A binder for this site has to satisfy opposite charges and greasy side chains on one mostly helical surface, where basic, acidic, polar and hydrophobic residues sit close together. The target is an HI0074 family nucleotidyltransferase substrate-binding subunit from Negativicutes, possibly a single domain of it, and the binder is a nanobody. Every structure and effect described here is computed, not measured.

Target sequence: MIQRFEFSFELIWKCAKEHLYVQDGIDAASPKKVIRACRETGLLSEAETEQALKMVDDRNLTTHIYDEAFAASLIGRFPEYDAVMHSWLEKLK

Starting nanobody: QVQLQESGGGLVQPGGSLRLSCAASGRIDSDADMSWFRQAPGKEREFVAVAYSDGSRTFYADSVQGRFTVSRDDAKNTVYLQMNSLKPEDTAVYYCAILVYDRRGFSPLYWGQGTQVTVSA

Backbone model:
């Protein structure tokens, strides 16, 4: 469940990183830099960018935090995160 | 490699306050998150607070919400934990932790050595 989120997000932001390099000549060095470049190049809307940045924050803590409230809150955000990831992936084709 | 140095721990009475500091040496990506964990004797290490790299966003464990405030000074590569209204249950070794990004993606979470906080009458 949370592991699936971690895996999916890692694949998509890394796919975006390669897309930015190949298509736009942009070499973004971190997930947040990739996400901000996606906003600037039209691959993410402003609202999607806010959600994607939250995904980075959540991803960073998933392997280092063992907190029931955090886990429940993260699972509650999955429907919104899934929608953003699907939209983002469609634009990276 | 990043090295973390914690300070500010000590002995305090219930209801008192302490401010912990953690200074990082070495290169810190501006996108790094800075966080605090704690470990009481005989218990597993637990999350306390995080200051996200995007400025004012923070997250707290329920047990400290409203009593603790995390903040960061990026110019000094330092994260702080202001602990108010301390309770005996807050007694623990407090650790800071930093996740550092590099050009290849996520970097591992770095840990400090810990500073002891003791709350007792």
């Amino acid at each position: 469940m949370i592991q699936r989120f971690e895996f999916s997000f890692e694949l998509i932001w890394k796919c975006a990183k390669e897309h930015l390099y190949v298509q736009d000549g942009i070499d973004a060095a971190s997930p947040k830099k990739v996400i901000r470049a996606c906003r600037e190049t039209g691959l993410l809307s402003e609202a999607e960018t806010e959600q994607a940045l939250k995904m980075v924050d959540d991803r960073n803590l998933t392997t280092h935090i063992y907190d029931e409230a955090f886990a429940a809150s993260l699972i509650g955000r999955f429907p919104e995160y899934d929608a953003v990831m699907h939209s983002w992936l469609e634009k990276l084709k | 490699q990043v090295q973390l140095q914690e300070s500010g721990g000590g002995l305090v009475q219930p209801g008192g306050s302490l401010r912990l500091s953690c200074a990082a040496s070495g290169r810190i990506d501006s996108d790094a998150d800075m966080s605090w964990f704690r470990q009481a004797p005989g218990k597993e290490r637990e999350f306390v607070a995080v200051a996200y790299s995007d400025g004012s966003r923070t997250f707290y464990a329920d047990s400290v919400q409203g009593r603790f405030t995390v903040s960061r000074d990026d110019a000094k590569n330092t994260v702080y934990l202001q602990m108010n209204s301390l309770k005996p249950e807050d007694t623990a070794v407090y650790y800071c932790a930093i996740l550092v990004y590099d050009r290849r993606g996520f970097s591992p979470l770095y840990w400090g050595q810990g500073t002891q906080v003791t709350v007792s009458a």

Nanobody residues are numbered sequentially, not by an antibody scheme. Mutations are always in the binder, and each variant is compared with the parent sequence, the best design up to that point.

If D33Y is engineered into CDR1, the target is predicted to find the binder an essentially unchanged partner. Binder D33 hydrogen-bonds to target N60 but sits near the like charge of target D57. Tyrosine hydrogen-bonds to both and rests against them and target L61. However, the pose shifts and binder D31 loses its links to target S30 and K33, which may offset the gain. The parent sequence stays.

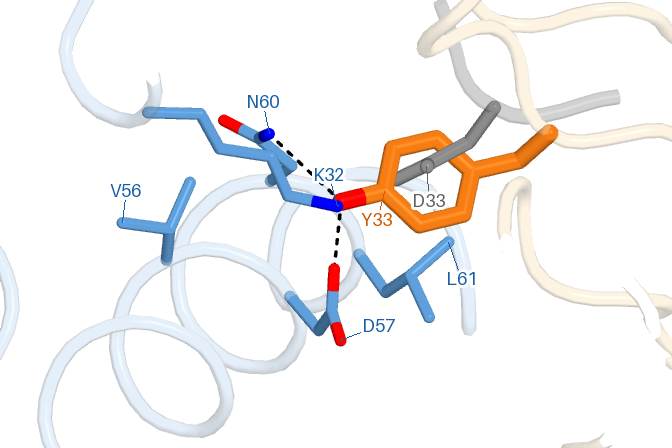
D33Y, with the old side chain gray, the new one orange and target K32, V56, D57, N60 and L61 blue. In every panel, a dashed line is a polar contact in that particular model; a bond that most other predictions lack is treated as absent in the text.

Think of S53L, R57K and L109I together as a large predicted downgrade to binding. In the parent sequence, S53 of CDR2 hydrogen-bonds to target K32, R57 forms a salt bridge with target D57, and L109 of CDR3 lies against target H64. The variant has no reliable pose, so the loss cannot be traced to one mutation.

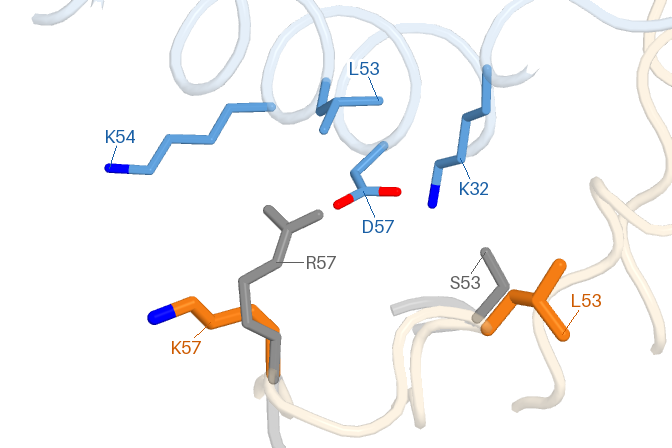
R57K and S53L laid onto the parent pose, near target K32, L53, K54 and D57.

S53Y alone is expected to weaken binding greatly. The model cannot place this variant with confidence. A large ring replaces the small hydroxyl side chain that reaches target K32, so crowding, loss of that hydrogen bond, or both may be responsible.

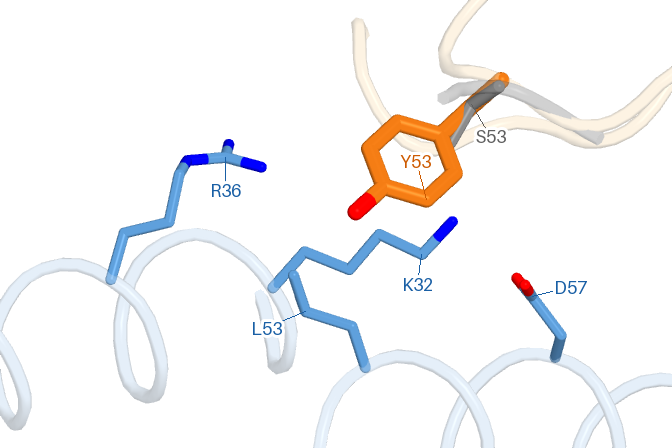
S53Y laid onto the parent pose, near target K32, R36, L53 and D57.

Y52R, F59I and L109G in the binder: likely a far poorer binder than the parent sequence. The original side chains cover target D57 and L61 (binder Y52), F70 (binder F59) and H64 (binder L109). Removing two CDR2 rings and a leucine plausibly strips too much packing surface, though the pose is too uncertain to confirm this.

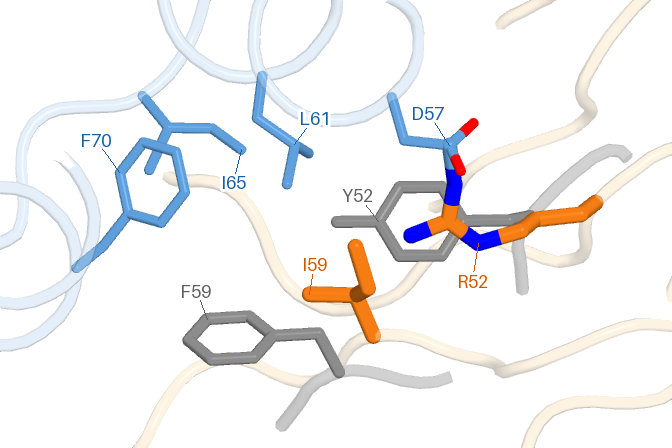
Y52R and F59I with target D57, L61, I65 and F70.

Probably, the set D29F, D31T and S53G leaves the binder holding the target much less tightly. Both CDR1 aspartates pair with target K33, and D31 also with target R36. These charges and the serine hydroxyl all vanish, which would suit this basic patch poorly. No dependable pose emerges.

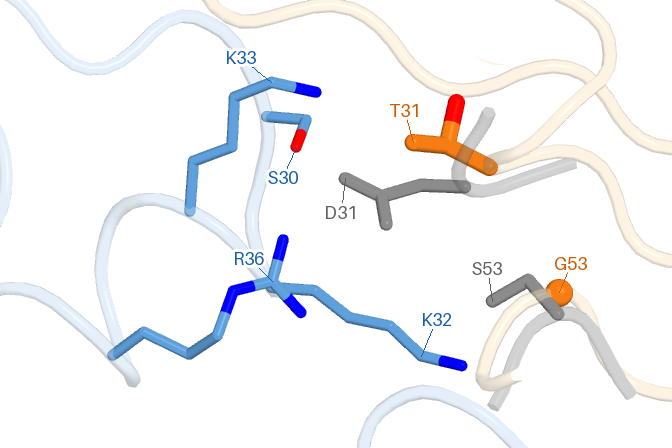
D31T and S53G laid onto the parent pose, near target S30, K32, K33 and R36.

Carrying S30Q, D31S and S53D, the binder is predicted to attach less firmly. Binder S30 has no steady contact to lose, but D31 has its salt bridges. An acid at position 53 could in principle pair with target K32, yet target D57 is also nearby. The pose is unresolved.

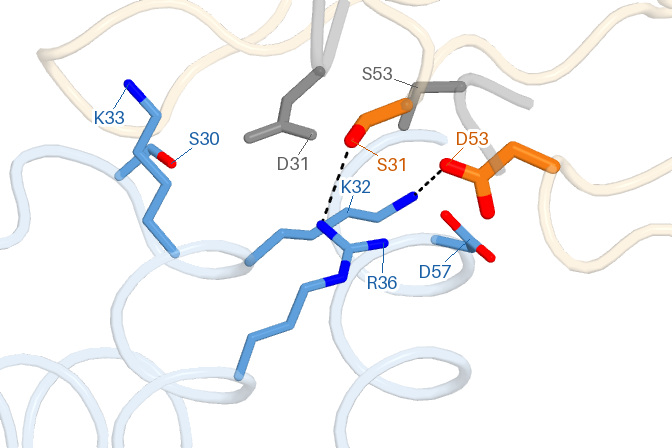
D31S and S53D with target S30, K32, K33, R36 and D57.

If Y52S is introduced, the target should find the binder about as good a partner as before. The tyrosine lies across target D57 and L61, whereas serine only grazes D57. That packing therefore seems dispensable here. With no gain, the starting sequence remains the parent.

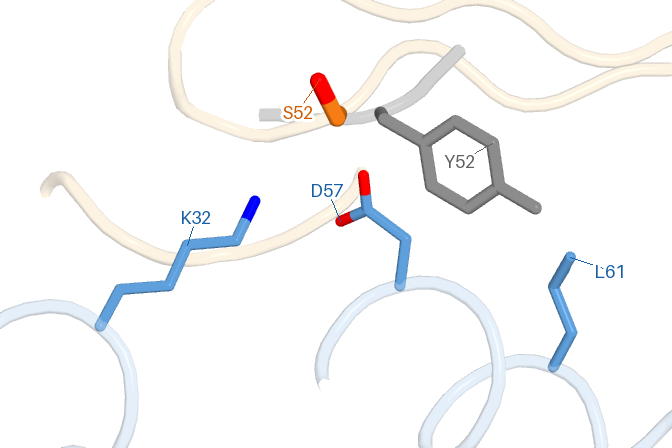
Y52S with target K32, D57 and L61.

Think of D33Y, S53Q and R57W as a steep downgrade in modelled binding. The variant cannot be docked convincingly. Since D33Y alone is tolerated, suspicion falls on enlarging binder S53 beside target K32 or on removing the arginine that pairs with target D57.

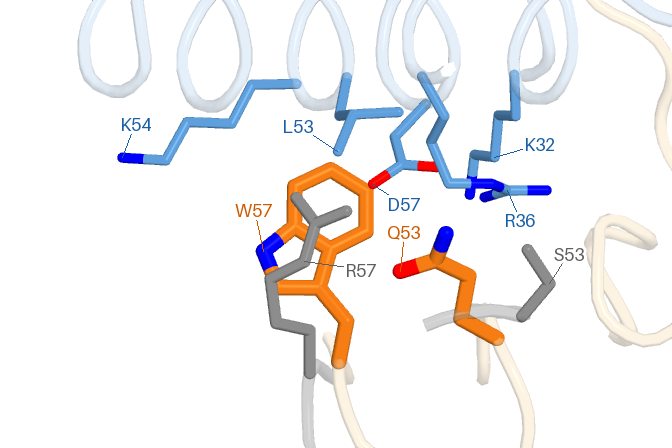
R57W and S53Q laid onto the parent pose, near target K32, R36, L53, K54 and D57.

D31T, L99F and F106L together are expected to weaken binding sharply. Besides removing the CDR1 acid, they reshape CDR3, where L99 touches target N60 and F106 lies against target E10, R59 and N60. With no trustworthy pose, their effects cannot be separated.

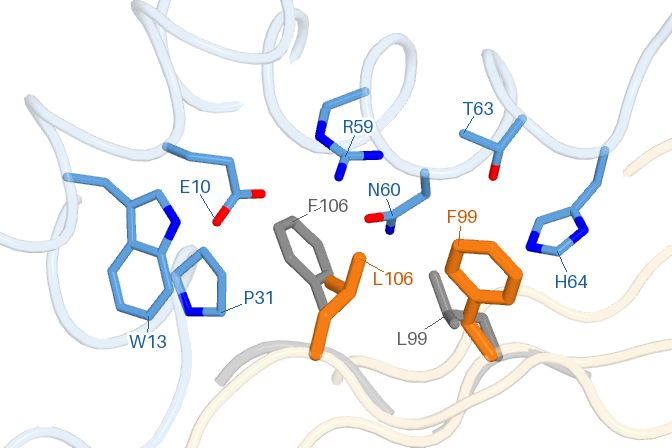
F106L and L99F laid onto the parent pose, near target E10, W13, R59, N60 and H64.

L99M, R104E and F106I in CDR3: likely a better binder than the parent sequence. Flexible methionine reaches target L61 and H64, where leucine touched N60. Position 104, previously without steady contact, gains a backbone hydrogen bond to target K14, while I106 gives up the phenylalanine's contacts. Binder Y101 and S107 also gain hydrogen bonds, to target E10 and to target N60 and H64 respectively. The loop seems to settle better as a whole, and this variant becomes the parent sequence.

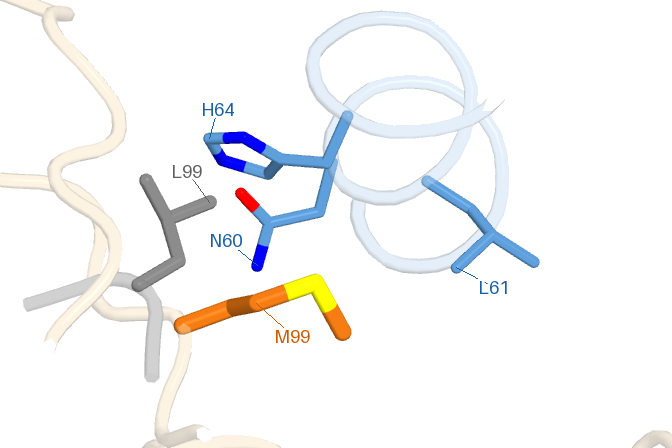
L99M with target N60, L61 and H64.

Probably, combining D31G, R57K and Y101K leaves the binder gripping less tightly. The pose is different. Glycine loses the salt bridges to target K33 and R36, and binder K57 does not keep the arginine's bridge to target D57. Binder K101 touches D57 but abandons the tyrosine's contacts with target E10, P31, V56 and R59. Any of these losses could contribute.

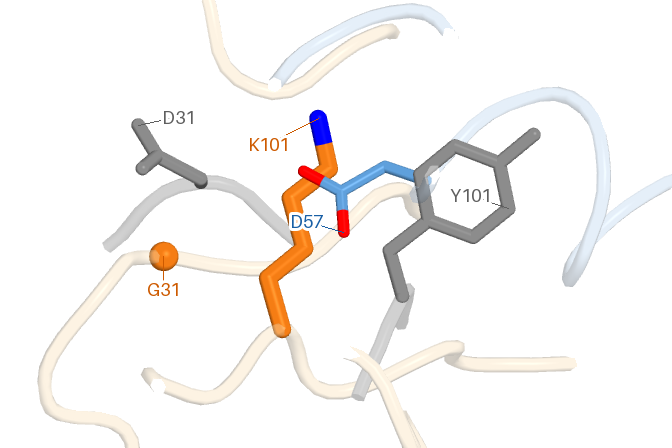
Y101K and D31G near target D57, with the old binder laid onto the new pose.

Carrying D33Y, Y101A and I106P, the binder is predicted to attach far more firmly. Binder Y33 again replaces a likely repulsion with hydrogen bonds to target D57 and N60 and packing against L61. A101 sheds the ring's contacts but hydrogen-bonds to target N60 through its backbone, and P106, like the isoleucine, has no steady contact. The pose shifts, and binder D31 trades its salt bridges to target K33 and R36 for one to K32. D33Y was neutral in the starting design, so its value may depend on the remodelled CDR3. All three mutations are carried forward.

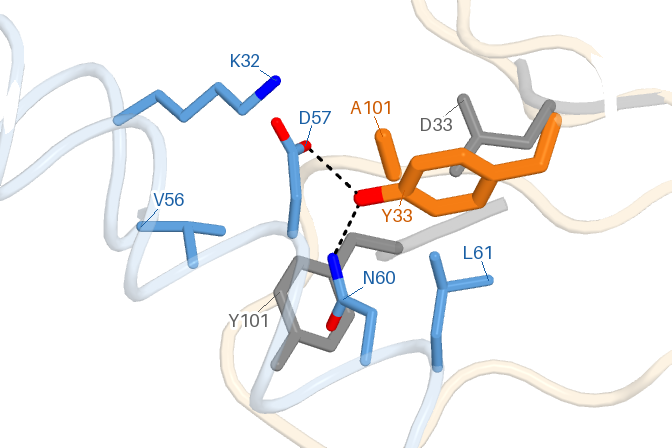
Y101A and D33Y near target K32, V56, D57, N60 and L61, with the old binder laid onto the new pose.

If G105D is added to CDR3, the target is predicted to find the binder a tighter partner. Glycine and aspartate both only brush target R59, but neighboring binder P106 now packs against it, while binder M99 leaves target L61. Favorable charge or a steadier loop could be the reason, as no new salt bridge appears. This becomes the parent sequence.

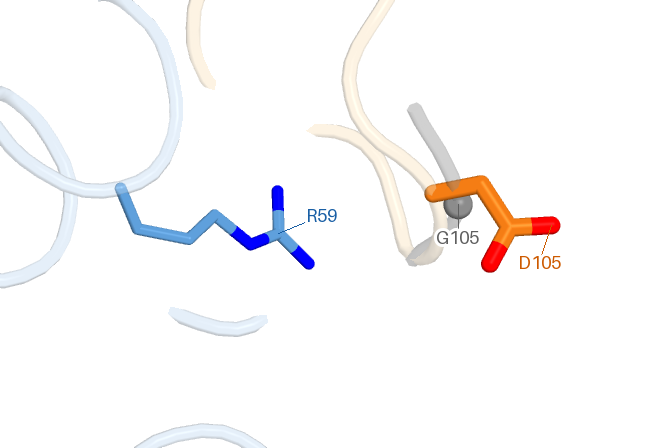
G105D with target R59.

Think of R103D, D105F and L109S as a major downgrade to predicted binding. Position 103 loses its backbone hydrogen bond to target R59, F105 finds no steady contact, and S109 hydrogen-bonds to target H64 instead of packing on it. Binder E104 also loses a salt bridge to target K17, suggesting that CDR3 is displaced.

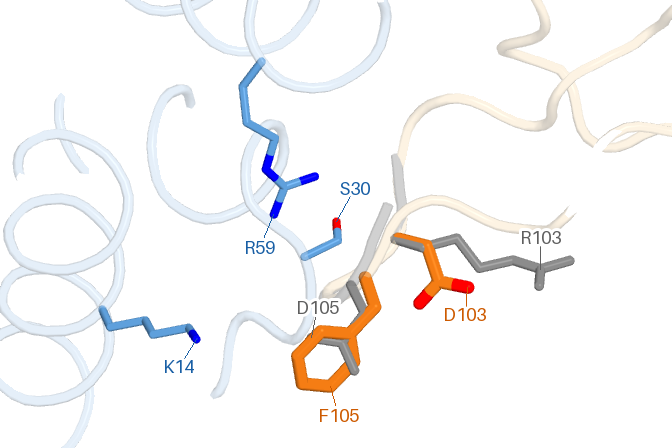
R103D and D105F with target K14, S30 and R59.

D31W is expected to weaken binding severely. The aspartate packs against target K32 and forms a salt bridge with it, whereas tryptophan makes no lasting contact. This single mutation suggests that the lysine is better met with charge than with aromatic bulk.

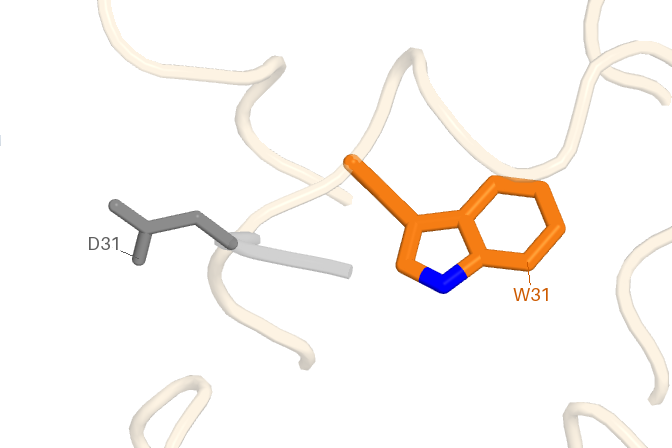
D31W, with the old binder laid onto the new pose and no target residue close enough to draw.

M99F, D105G and P106D in the binder: likely a much poorer binder than the parent sequence. F99 adds target L61 to the methionine's contacts with N60 and H64. However, G105 reverses a favorable mutation, and D106 loses the proline's packing against target R59 and T63. Binder D31 and D102 also lose contacts with target K32, so a local gain seems to come with wider losses.

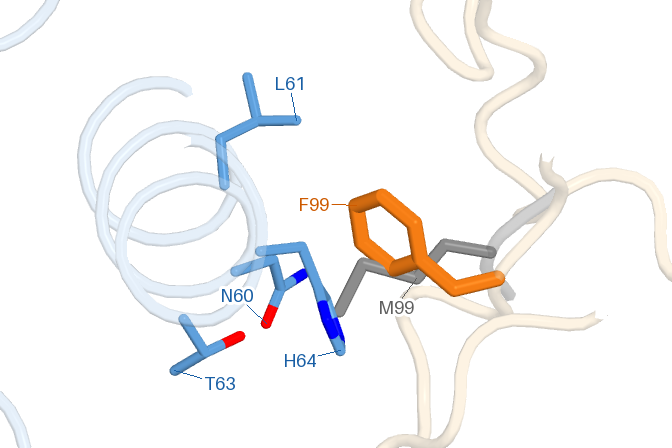
M99F with target N60, L61, T63 and H64.

Probably, F59E leaves the binder holding on far less tightly. The CDR2 phenylalanine covers target A69, F70 and S73, while glutamate retains only F70. A charge is presumably a poor substitute for a ring on this largely nonpolar patch.

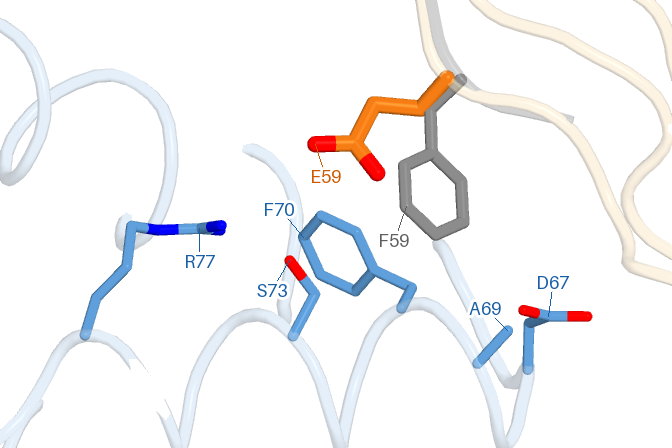
F59E with target D67, A69, F70, S73 and R77.

The best design overall carries D33Y, L99M, Y101A, R104E, G105D and F106P. It is predicted to bind far better than the start, with a confidently modelled interface.

Final nanobody: QVQLQESGGGLVQPGGSLRLSCAASGRIDSDAYMSWFRQAPGKEREFVAVAYSDGSRTFYADSVQGRFTVSRDDAKNTVYLQMNSLKPEDTAVYYCAIMVADREDPSPLYWGQGTQVTVSA

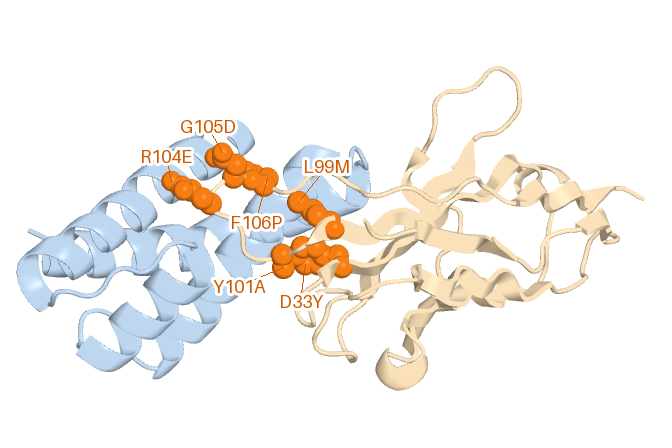
The final complex, with the target pale blue, the binder pale orange and side chains that differ from the start as orange spheres.

The predictions favor a binder that matches each patch separately. Target K32 wants an acid at binder position 31, supported by binder D102, and target K17 pairs with binder E104. Target D57 is met by binder R57 and Y33, with the tyrosine also covering target N60 and L61. The patch around target F70 favors the ring of binder F59, while binder M99 and L109 flank target H64 and framework F47 covers target I65.

In CDR3, the favored combination is small A101, acidic D105 and P106, in a loop whose backbone hydrogen-bonds to target R59, N60 and H64. Binder Y52 looks less critical, at least in the starting design. Avoid removing the charge at binder position 31, putting an acid at 59, or replacing binder S53: every variant that does so is predicted to bind worse, although only D31W, F59E and S53Y show it in isolation.